# Side-chain swaps in an antibody Fv against a DUF6876 domain-containing protein

A helix-borne tryptophan is the landmark of this site on the DUF6876 domain-containing protein. A tyrosine and an aspartate share its helix, and a loop rich in hydrophobic residues lies nearby. All structures and binding effects described here are computed, and none is measured.

Target sequence: MTLSKSDLSQFYGTTAYHPWSILFRNMFLTDGAKHVAEEGNAYWLMDAIASHQPDCLKHQMLREIQFWKLERKGNGAVLTCKKDSGHKPTVRQEIEFTDFPLDEIALYVAPIDDRRYVIMLPTEN

Starting Fv: VH: EVQLQESGPGLVQPSQSLSITCTVSGFSDTFKIDHWVRQSPGKGLEWLGVILQHGTTYYNAAFISRLSISKDNSKSQVFFKMNSLQTNDTAIYFCVRQYFLLRALYYWGQGTLVTVSA VL: DVLMTQTPLSLPVSLGDQASISCRSSQTFLLSIGPYYLEWYLQKPGQSPKLLIYKISNRASGVPDRFSGSGSGTDFTLKISRVEAADLGVYYCFQGFHLPLTFGGGTKLEIK

This is the structural model for those sequences.
């Protein structure tokens, strides 16, 4: 509940890849992503990103890196995934309500190996 | 408001199959994770399985040999099928939609009673 | 499978009493990070279960502050500070950390 933007600047790499859900067993969090999930009450955001992976992984560019962004809009938010910063979103999901504490956040998804993927802060890439 | 309605057969004979349809209505987003839970006399609440948005399922191992969960997102329906029913499968069967923000089993149908009797 | 053991199975009370319901898991959830959490449900006669508490201690929307949840590891407690007629029914704890997801056996809160 006390996530701040300045807290995110502490994360440059990760000490481990952290599982968080038995429903998304091939997905992991870096130290920074785990901090967002815990301090922002945002494990639901990690679930949302993970739930889109079957669709995302149909695209060759998204198997190499994915650019996720959550932007607050009114009482809710818009979640997007892009192939690159200059592309149209491949995924766009409106979220009707959220108490996410920041106006926006960026997260990347990248492969660990052929089958496993990690959600990370951009500074941890 | 999200609402779930189970539709099932009521009475089933032993050894037959059970099919229940759960219809979801209201303001539902694309994050659709649906569970099945039953409630029987003496056993209380038992979690049976879950289907994720894209169709992946996880089943309680005690039921996996005879249970199948599927869905049709275009119709907002989730399907439950269980084979080889016996009298101890008599229960109220619920479909349950997870509320993603709370990560909790929040939206419950009213349940449908299934009686297995010869 | 994680066994969730509730005590007592039946809890007779007078209106206005405090009530305390215990839930113990057969495995520790200390350091567990799962898709769900330790939750509490109330089922009133003829109704579906309703979420009372999620994430051990957070009240769901519309749940009065006389309900409180606590605990960690293997031991969890639901307390009701002043029981009202609307609180009567069966309470279930639930673990969302390990498959299969499991409920406690229930505690019936009833009038003496």
């Amino acid at each position: 509940m006390t996530l701040s933007k300045s807290d995110l600047s502490q994360f440059y790499g990760t000490t481990a890849y952290h599982p968080w859900s038995i429903l998304f067993r091939n997905m992991f969090l870096t130290d920074g992503a785990k901090h967002v999930a815990e301090e922002g009450n945002a494990y639901w955001l990690m679930d949302a990103i993970a739930s889109h992976q079957p669709d995302c992984l149909k695209h060759q560019m998204l198997r190499e890196i994915q650019f996720w962004k959550l932007e607050r809009k009114g009482n809710g938010a818009v979640l997007t995934c892009k192939k690159d910063s200059g592309h149209k979103p491949t995924v766009r999901q409106e979220i009707e309500f959220t108490d996410f504490p920041l106006d926006e956040i960026a997260l990347y998804v990248a492969p660990i190996d052929d089958r496993r993927y990690v959600i990370m802060l951009p500074t941890e890439n | 408001e999200v609402q779930l309605q189970e539709s099932g057969p009521g009475l089933v004979q032993p050894s037959q199959s059970l099919s229940i349809t759960c219809t979801v209505s209201g303001f539902s987003d694309t994050f659709k994770i649906d569970h099945w839970v039953r409630q029987s006399p003496g056993k209380g609440l038992e979690w049976l399985g879950v289907i994720l948005q894209h169709g992946t399922t996880y089943y309680n191992a005690a039921f996996i040999s005879r249970l199948s969960i599927s869905k049709d997102n275009s119709k907002s329906q989730v399907f439950f099928k269980m084979n080889s029913l016996q009298t101890n499968d008599t229960a109220i069967y619920f479909c349950v939609r997870q509320y993603f923000l709370l990560r909790a089993l929040y939206y419950w149908g009213q349940g449908t009673l299934v009686t297995v009797s010869a | 499978d994680v066994l969730m053991t509730q005590t007592p199975l039946s809890l007779p009370v007078s209106l206005g009493d405090q009530a305390s319901i215990s839930c113990r898991s057969s495995q520790t959830f200390l350091l567990s990070i799962g898709p769900y959490y330790l939750e509490w449900y109330l089922q009133k006669p003829g109704q579906s279960p309703k979420l009372l508490i999620y994430k051990i201690s957070n009240r769901a929307s519309g749940v009065p502050d006389r309900f409180s949840g606590s605990g960690s590891g293997t031991d969890f407690t639901l307390k009701i500070s002043r029981v009202e007629a609307a609180d009567l029914g069966v309470y279930y704890c639930f673990q969302g950390f390990h498959l299969p997801l499991t409920f406690g056996g229930g505690t019936k809160l009833e009038i003496k």

Numbering runs sequentially along each chain. Binder residues are labelled heavy-chain or light-chain, and unlabelled residues belong to the target.

## 1. Light-chain position 33

The first swap is light-chain isoleucine 33 to valine, in CDR-L1, where the isoleucine rests against Trp20 and Tyr43. Computed binding goes up, and the swap is kept. The valine retains Trp20 and meets His18 and Lys34 in place of Tyr43. The shorter branched side chain may settle more easily beside the target loop.

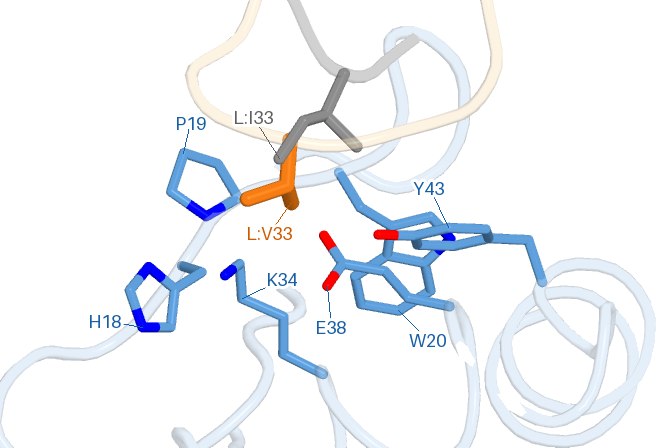
Light-chain isoleucine 33 (gray) to valine (orange), with target residues in blue, including His18, Trp20, Lys34 and Tyr43. Dashes in these pictures mark polar contacts in a single prediction; only those that persist from model to model count as bonds in the text.

## 2. Heavy-chain 54 and light-chain 98

This trial pairs heavy-chain histidine 54 to threonine with light-chain histidine 98 to isoleucine. The former histidine, in CDR-H2, lies against Pro54 and Asp55, while the latter, in CDR-L3, only grazes Ile22. The pair is predicted to bind far worse and is dropped. No reliable complex emerges. Threonine may be too short to replace the heavy-chain imidazole, but either swap could be responsible.

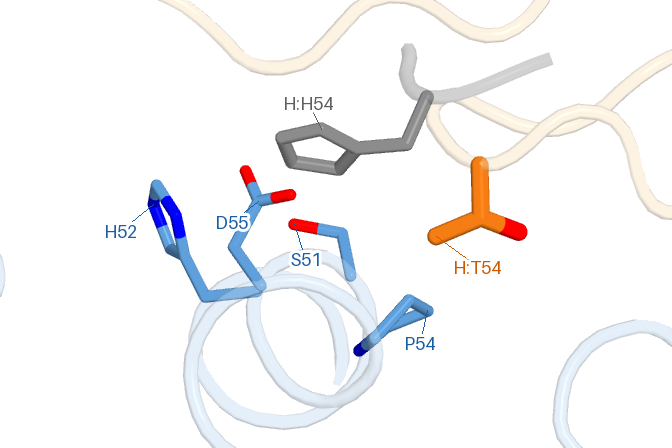
Heavy-chain histidine 54 to threonine, near Ser51, Pro54 and Asp55.

## 3. Light-chain position 99

In CDR-L3, a swap of light-chain leucine 99 to proline alters a residue that sits on Ile22. Computed binding goes down sharply, so leucine stays. The variant's placement on the target is too uncertain to read contacts from. Proline restricts the backbone and removes its amide hydrogen, which could distort the loop.

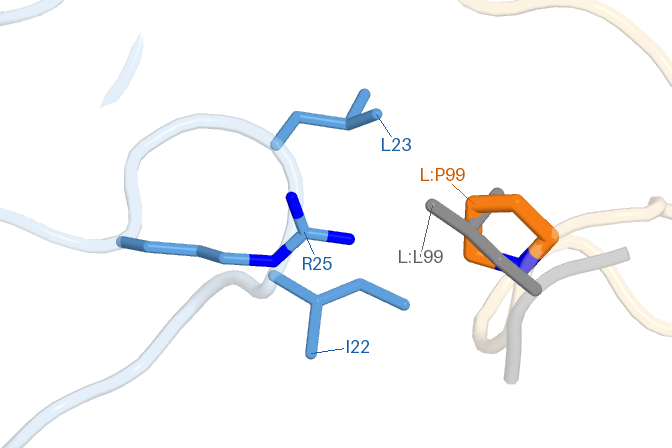
Light-chain leucine 99 to proline, beside Ile22, Leu23 and Arg25.

## 4. Light-chain position 99 again

The same Ile22 contact is changed by light-chain leucine 99 to phenylalanine. Predicted binding is about level with the best design so far, and the swap is not adopted. The ring reaches Leu23 and Arg25 as well as Ile22. There appears to be room for an aromatic group, although broader contact alone brings no clear benefit.

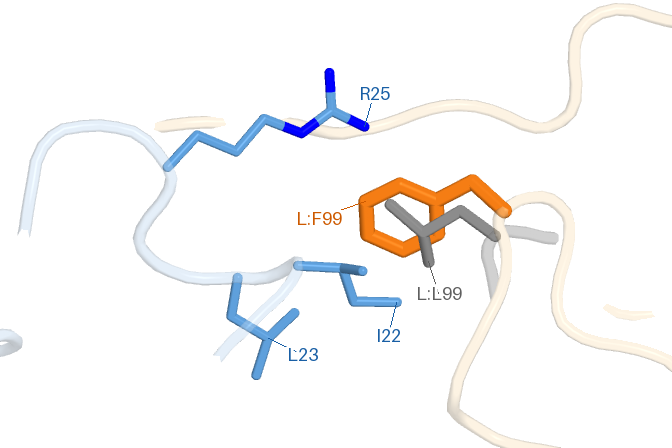
Light-chain leucine 99 to phenylalanine, beside Ile22, Leu23 and Arg25.

## 5. Heavy-chain 99 and light-chain 36, 99 and 101

Heavy-chain tyrosine 99 to aspartate comes with light-chain tyrosine 36 to arginine, leucine 99 to phenylalanine and leucine 101 to methionine. Neither tyrosine holds a steady target contact in the best design so far. Light-chain Leu99 rests on Ile22, which light-chain Leu101 just brushes.

The combination outperforms that design in silico, and all four swaps carry forward. Light-chain Phe99 covers Ile22 and Leu23, light-chain Met101 skims both, and the new charged residues make no lasting target contact. Heavy-chain Phe31, Ile33 and Phe100 gain contact with Asp47, Leu23 and Ala48, respectively, while heavy-chain Phe31 leaves Gln93 and light-chain Leu31 leaves Ser21. Since the phenylalanine swap is neutral alone, the gain probably needs at least one companion, perhaps through a shift in how the loops sit.

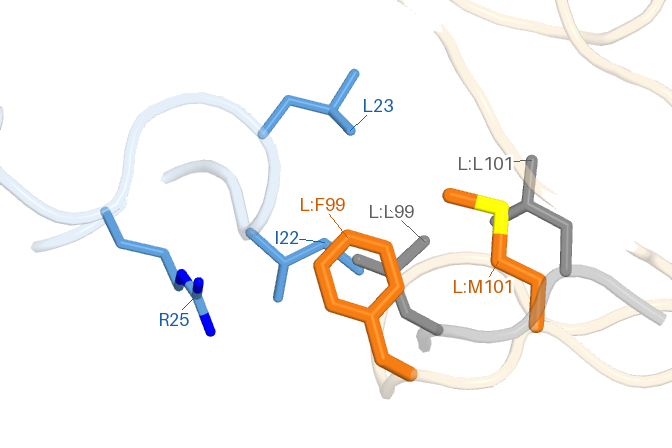
Light-chain leucine 99 to phenylalanine and leucine 101 to methionine, with Ile22, Leu23 and Arg25.

## 6. Heavy-chain position 58

The swap is heavy-chain tyrosine 58 to aspartate, in CDR-H2. The tyrosine lies against Leu23 and Arg25 and hydrogen-bonds to the Leu23 backbone. Computed binding hardly moves, and tyrosine is retained. Aspartate gives up those interactions but forms a salt bridge with Arg25, which plausibly offsets the loss.

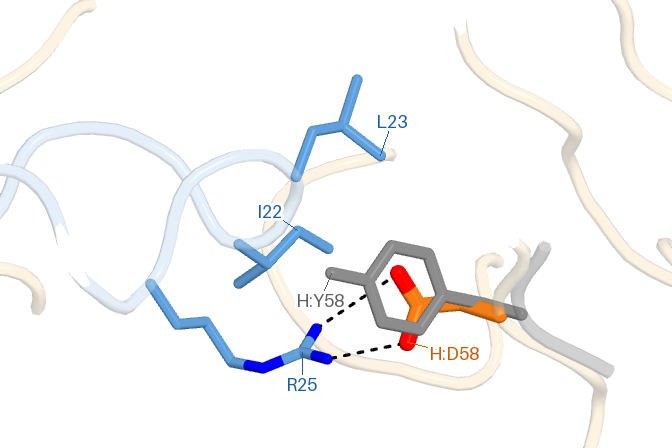
Heavy-chain tyrosine 58 to aspartate, near Ile22, Leu23 and Arg25.

## 7. Heavy-chain position 29

In CDR-H1, heavy-chain aspartate 29 to asparagine removes a charge that lightly touches Gln93 and Glu94. The variant ties with the best design so far in silico and is set aside. Asparagine brushes only Gln93, and the hydrogen bond from heavy-chain Tyr58 to Leu23 disappears. Charge at this peripheral position seems to matter little.

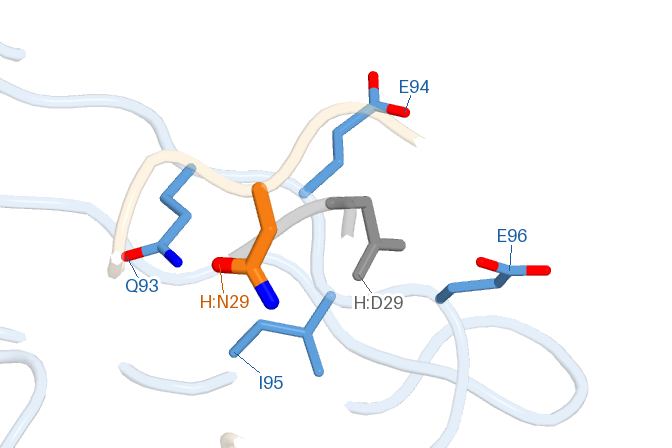
Heavy-chain aspartate 29 to asparagine, beside the target stretch from Gln93 to Glu96.

## 8. Heavy-chain position 103

Next comes heavy-chain arginine 103 to phenylalanine, in CDR-H3. The arginine lies along Tyr43, Trp44 and Asp47 and forms a salt bridge with the last. This swap is predicted to diminish binding greatly and is discarded. Phenylalanine touches the same residues but cannot pair with the carboxylate. The lost salt bridge is the likely cause, perhaps compounded by covering Asp47 with a nonpolar ring.

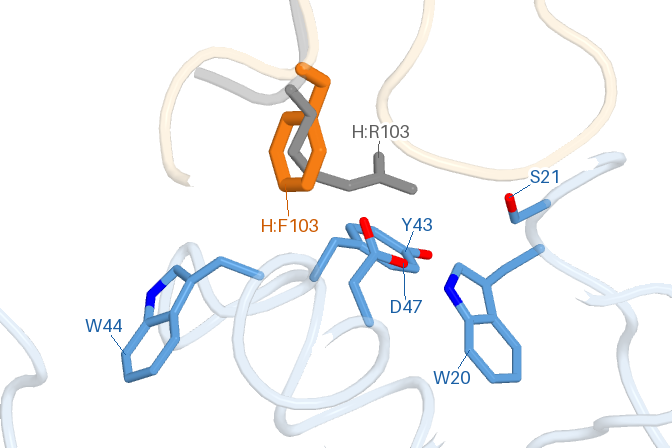
Heavy-chain arginine 103 to phenylalanine, with Tyr43, Trp44 and Asp47.

## 9. Heavy-chain 29, 33 and 101 and light-chain 101

Heavy-chain aspartate 29 to leucine, isoleucine 33 to alanine and leucine 101 to glutamine accompany light-chain methionine 101 to alanine. Heavy-chain Asp29 grazes Gln93 and Glu94, heavy-chain Ile33 rests on Leu23, and heavy-chain Leu101 on Trp44. The methionine skims Ile22 and Leu23.

The set scores far below the best design so far in the prediction and is dropped. Neither alanine holds a target contact, while the new leucine stays peripheral. Glutamine keeps Trp44 and hydrogen-bonds to the Phe97 backbone. Heavy-chain Phe31 trades Asp47 for Phe24, and light-chain Phe99 loses Leu23. Thinner hydrophobic cover over Leu23 may contribute, though no swap is isolated.

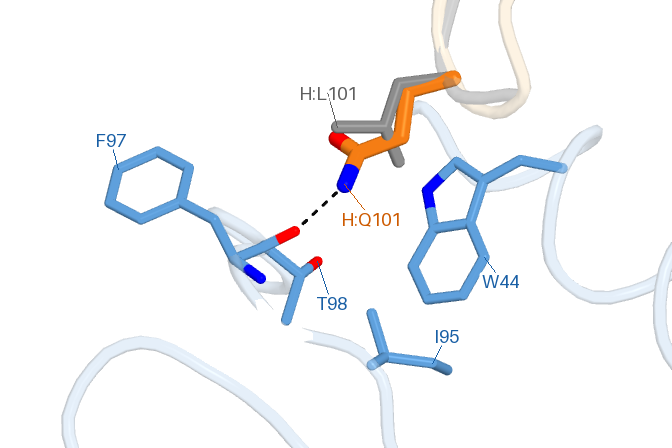
Heavy-chain leucine 101 to glutamine, among Trp44, Ile95, Phe97 and Thr98.

## 10. Heavy-chain 58 and 98 and light-chain 35 and 97

Here heavy-chain tyrosine 58 to phenylalanine and glutamine 98 to phenylalanine join light-chain proline 35 to valine and phenylalanine 97 to valine. The tyrosine contacts Arg25 and Leu23, including its backbone, and the proline sits on Tyr43. The glutamine and light-chain phenylalanine make glancing contact with Leu23 and Ile22, respectively.

Computed binding goes down steeply, and none is kept. Heavy-chain Phe58 retains only its Leu23 packing, heavy-chain Phe98 grazes Asp47, and heavy-chain Ile33 loses Leu23. Both valines keep their predecessors' contacts. The missing hydrogen bond is a weak explanation, since it also vanishes harmlessly in trial 7. Altered packing within the Fv may matter more.

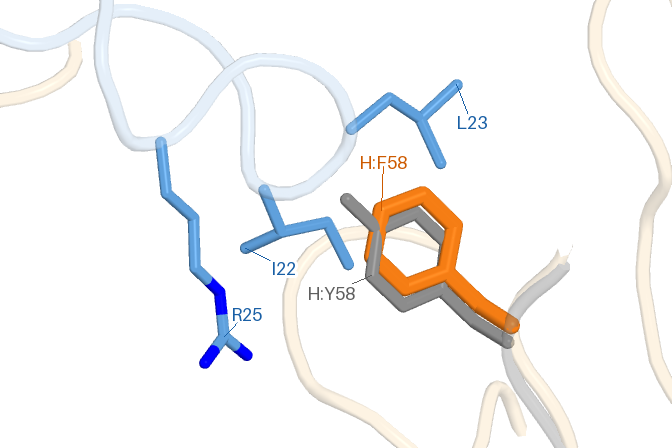
Heavy-chain tyrosine 58 to phenylalanine, near Ile22, Leu23 and Arg25.

## 11. Light-chain position 96

A swap of light-chain glycine 96 to lysine adds a long side chain in CDR-L3, where glycine scarcely meets Ile22. The variant underperforms in silico, so glycine remains. Lysine is equally marginal to Ile22. Light-chain Pro35 gains contact with Trp20 and light-chain Tyr37 hydrogen-bonds to its backbone, while heavy-chain Tyr58 loses its hydrogen bond. These contacts do not explain the decline.

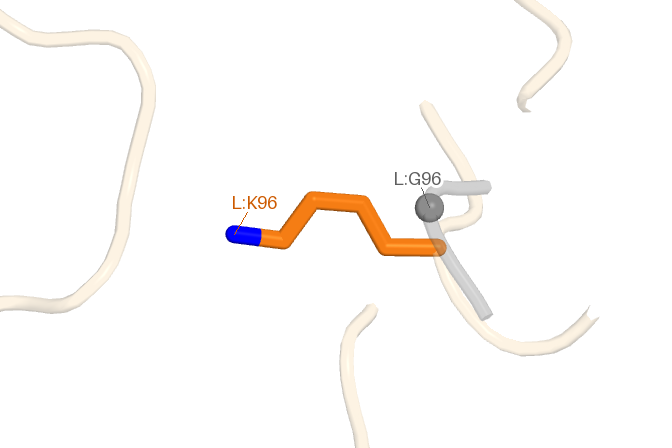
Light-chain glycine 96 to lysine, with no target residue near enough to be drawn.

## 12. Heavy-chain 30, 100 and 103 and light-chain 99

This trial combines heavy-chain threonine 30 to serine, phenylalanine 100 to isoleucine and arginine 103 to tyrosine with light-chain phenylalanine 99 to isoleucine. The threonine touches Ile95, heavy-chain Phe100 spans Trp44, Ala48 and Ile95, and the arginine pairs with Asp47. Light-chain Phe99 covers Ile22 and Leu23.

The design is predicted to bind much worse and is abandoned. Serine loses steady contact, heavy-chain Ile100 keeps only Trp44, light-chain Ile99 only Ile22, and tyrosine merely grazes Asp47. Heavy-chain Ile33 leaves Leu23, although light-chain Leu31 picks up Pro19 and Ser21. Losing the salt bridge could suffice, as trial 8 suggests, and reduced packing may add to it.

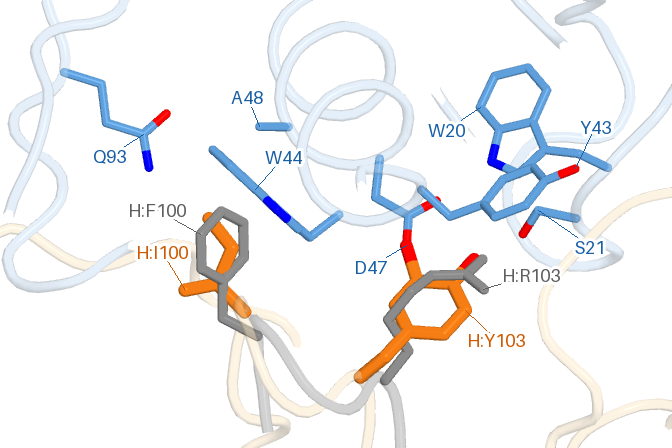
Heavy-chain arginine 103 to tyrosine and phenylalanine 100 to isoleucine, with Tyr43, Trp44, Asp47 and Ala48.

## 13. Heavy-chain 31 and 103 and light-chain 99 and 101

Heavy-chain phenylalanine 31 to leucine and arginine 103 to tyrosine come with light-chain phenylalanine 99 to tyrosine and methionine 101 to lysine. Heavy-chain Phe31 lies on Asp47, Ala48 and Ser51, and the arginine bridges to Asp47. Both light-chain residues face Ile22 and Leu23, the methionine only loosely.

Computed binding falls a long way, and the swaps are dropped. No dependable binding geometry is found. Removal of the arginine is again a suspect, but its share cannot be separated from the rest.

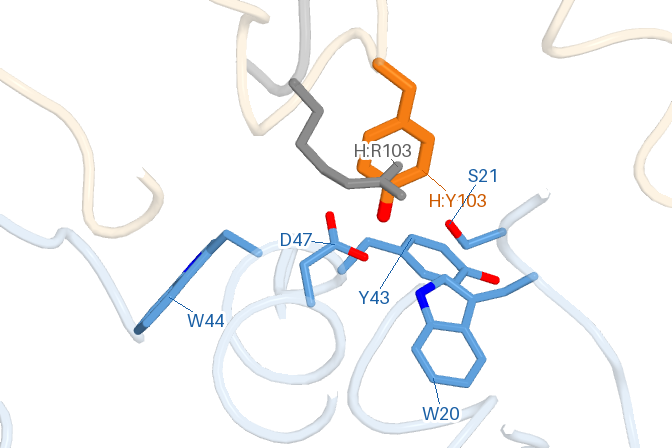
Heavy-chain arginine 103 to tyrosine, near Tyr43, Trp44 and Asp47.

## 14. Heavy-chain 31 and 101

The swaps are heavy-chain phenylalanine 31 to valine, in CDR-H1, and heavy-chain leucine 101 to phenylalanine, in CDR-H3. The outgoing phenylalanine touches Asp47, Ala48 and Ser51, and the leucine touches Trp44.

Together they are predicted to boost binding, and both are kept. Valine holds Ala48 and Ser51 without Asp47, while the new ring meets Trp44 and Ile95. Heavy-chain Phe100 gives up Ile95, and the heavy-chain Tyr58 hydrogen bond is lost. An aromatic partner may suit Trp44, and valine may leave Asp47 less crowded, but neither swap is tested alone.

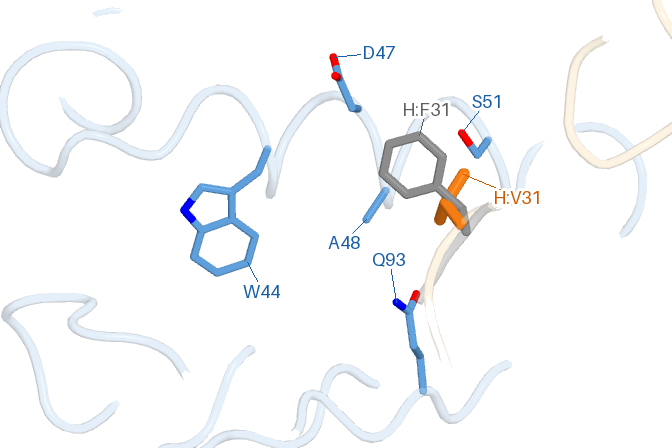
Heavy-chain phenylalanine 31 to valine, with Trp44, Asp47, Ala48 and Ser51.

## 15. Heavy-chain 101 and light-chain 99

Heavy-chain phenylalanine 101 to methionine is paired with light-chain phenylalanine 99 to tyrosine. The first ring rests on Trp44 and Ile95, the second on Ile22 and Leu23.

This variant scores below the best design so far in silico, and both phenylalanines stay. Methionine keeps Trp44 but exchanges Ile95 for Thr98. Tyrosine packs against Ile22 and hydrogen-bonds to its backbone, while trading Leu23 for Arg25. Heavy-chain Val50 and Phe100 and light-chain Met101 gain contact with Leu23, Ile95 and Ile22, respectively. These additions may fail to repay the loss of close-fitting nonpolar rings, though either swap could dominate.

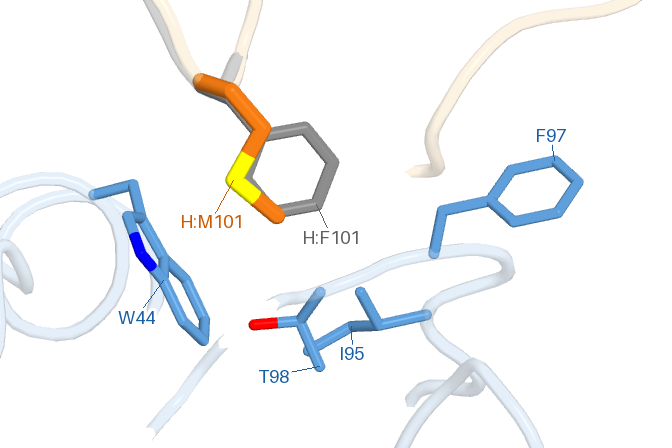
Heavy-chain phenylalanine 101 to methionine, among Trp44, Ile95, Phe97 and Thr98.

## What the predictions favor

The best design overall comes from trial 14 and is predicted to bind far better than the start, with a confidently modelled interface. It carries heavy-chain Val31, Asp99 and Phe101 and light-chain Val33, Arg36, Phe99 and Met101.

Final Fv: VH: EVQLQESGPGLVQPSQSLSITCTVSGFSDTVKIDHWVRQSPGKGLEWLGVILQHGTTYYNAAFISRLSISKDNSKSQVFFKMNSLQTNDTAIYFCVRQDFFLRALYYWGQGTLVTVSA VL: DVLMTQTPLSLPVSLGDQASISCRSSQTFLLSVGPRYLEWYLQKPGQSPKLLIYKISNRASGVPDRFSGSGSGTDFTLKISRVEAADLGVYYCFQGFHFPMTFGGGTKLEIK

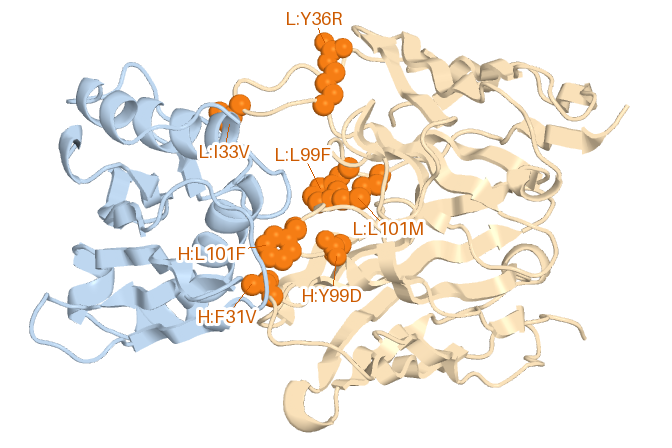
The final complex, with the target pale blue, the binder pale orange and side chains that differ from the start as orange spheres.

The predictions most clearly favor arginine at heavy-chain 103, paired with Asp47, and a compact valine at light-chain 33, beside Trp20. With less certainty, because the swaps are grouped, they favor phenylalanines at heavy-chain 100 and 101 around Trp44 and valine at heavy-chain 31 against Ala48 and Ser51. Heavy-chain His54 supplies modelled hydrogen bonds to Asp55 and the Ser51 backbone.

Ile22 and Leu23 appear to want hydrophobic cover, provided by heavy-chain Ile33 and Leu52 and light-chain Phe99. Next to Arg25, heavy-chain 58 accepts tyrosine or aspartate. The predictions argue against an aromatic replacement for the arginine, proline at light-chain 99 and lysine at light-chain 96, and they caution against trimming the side chains around Leu23.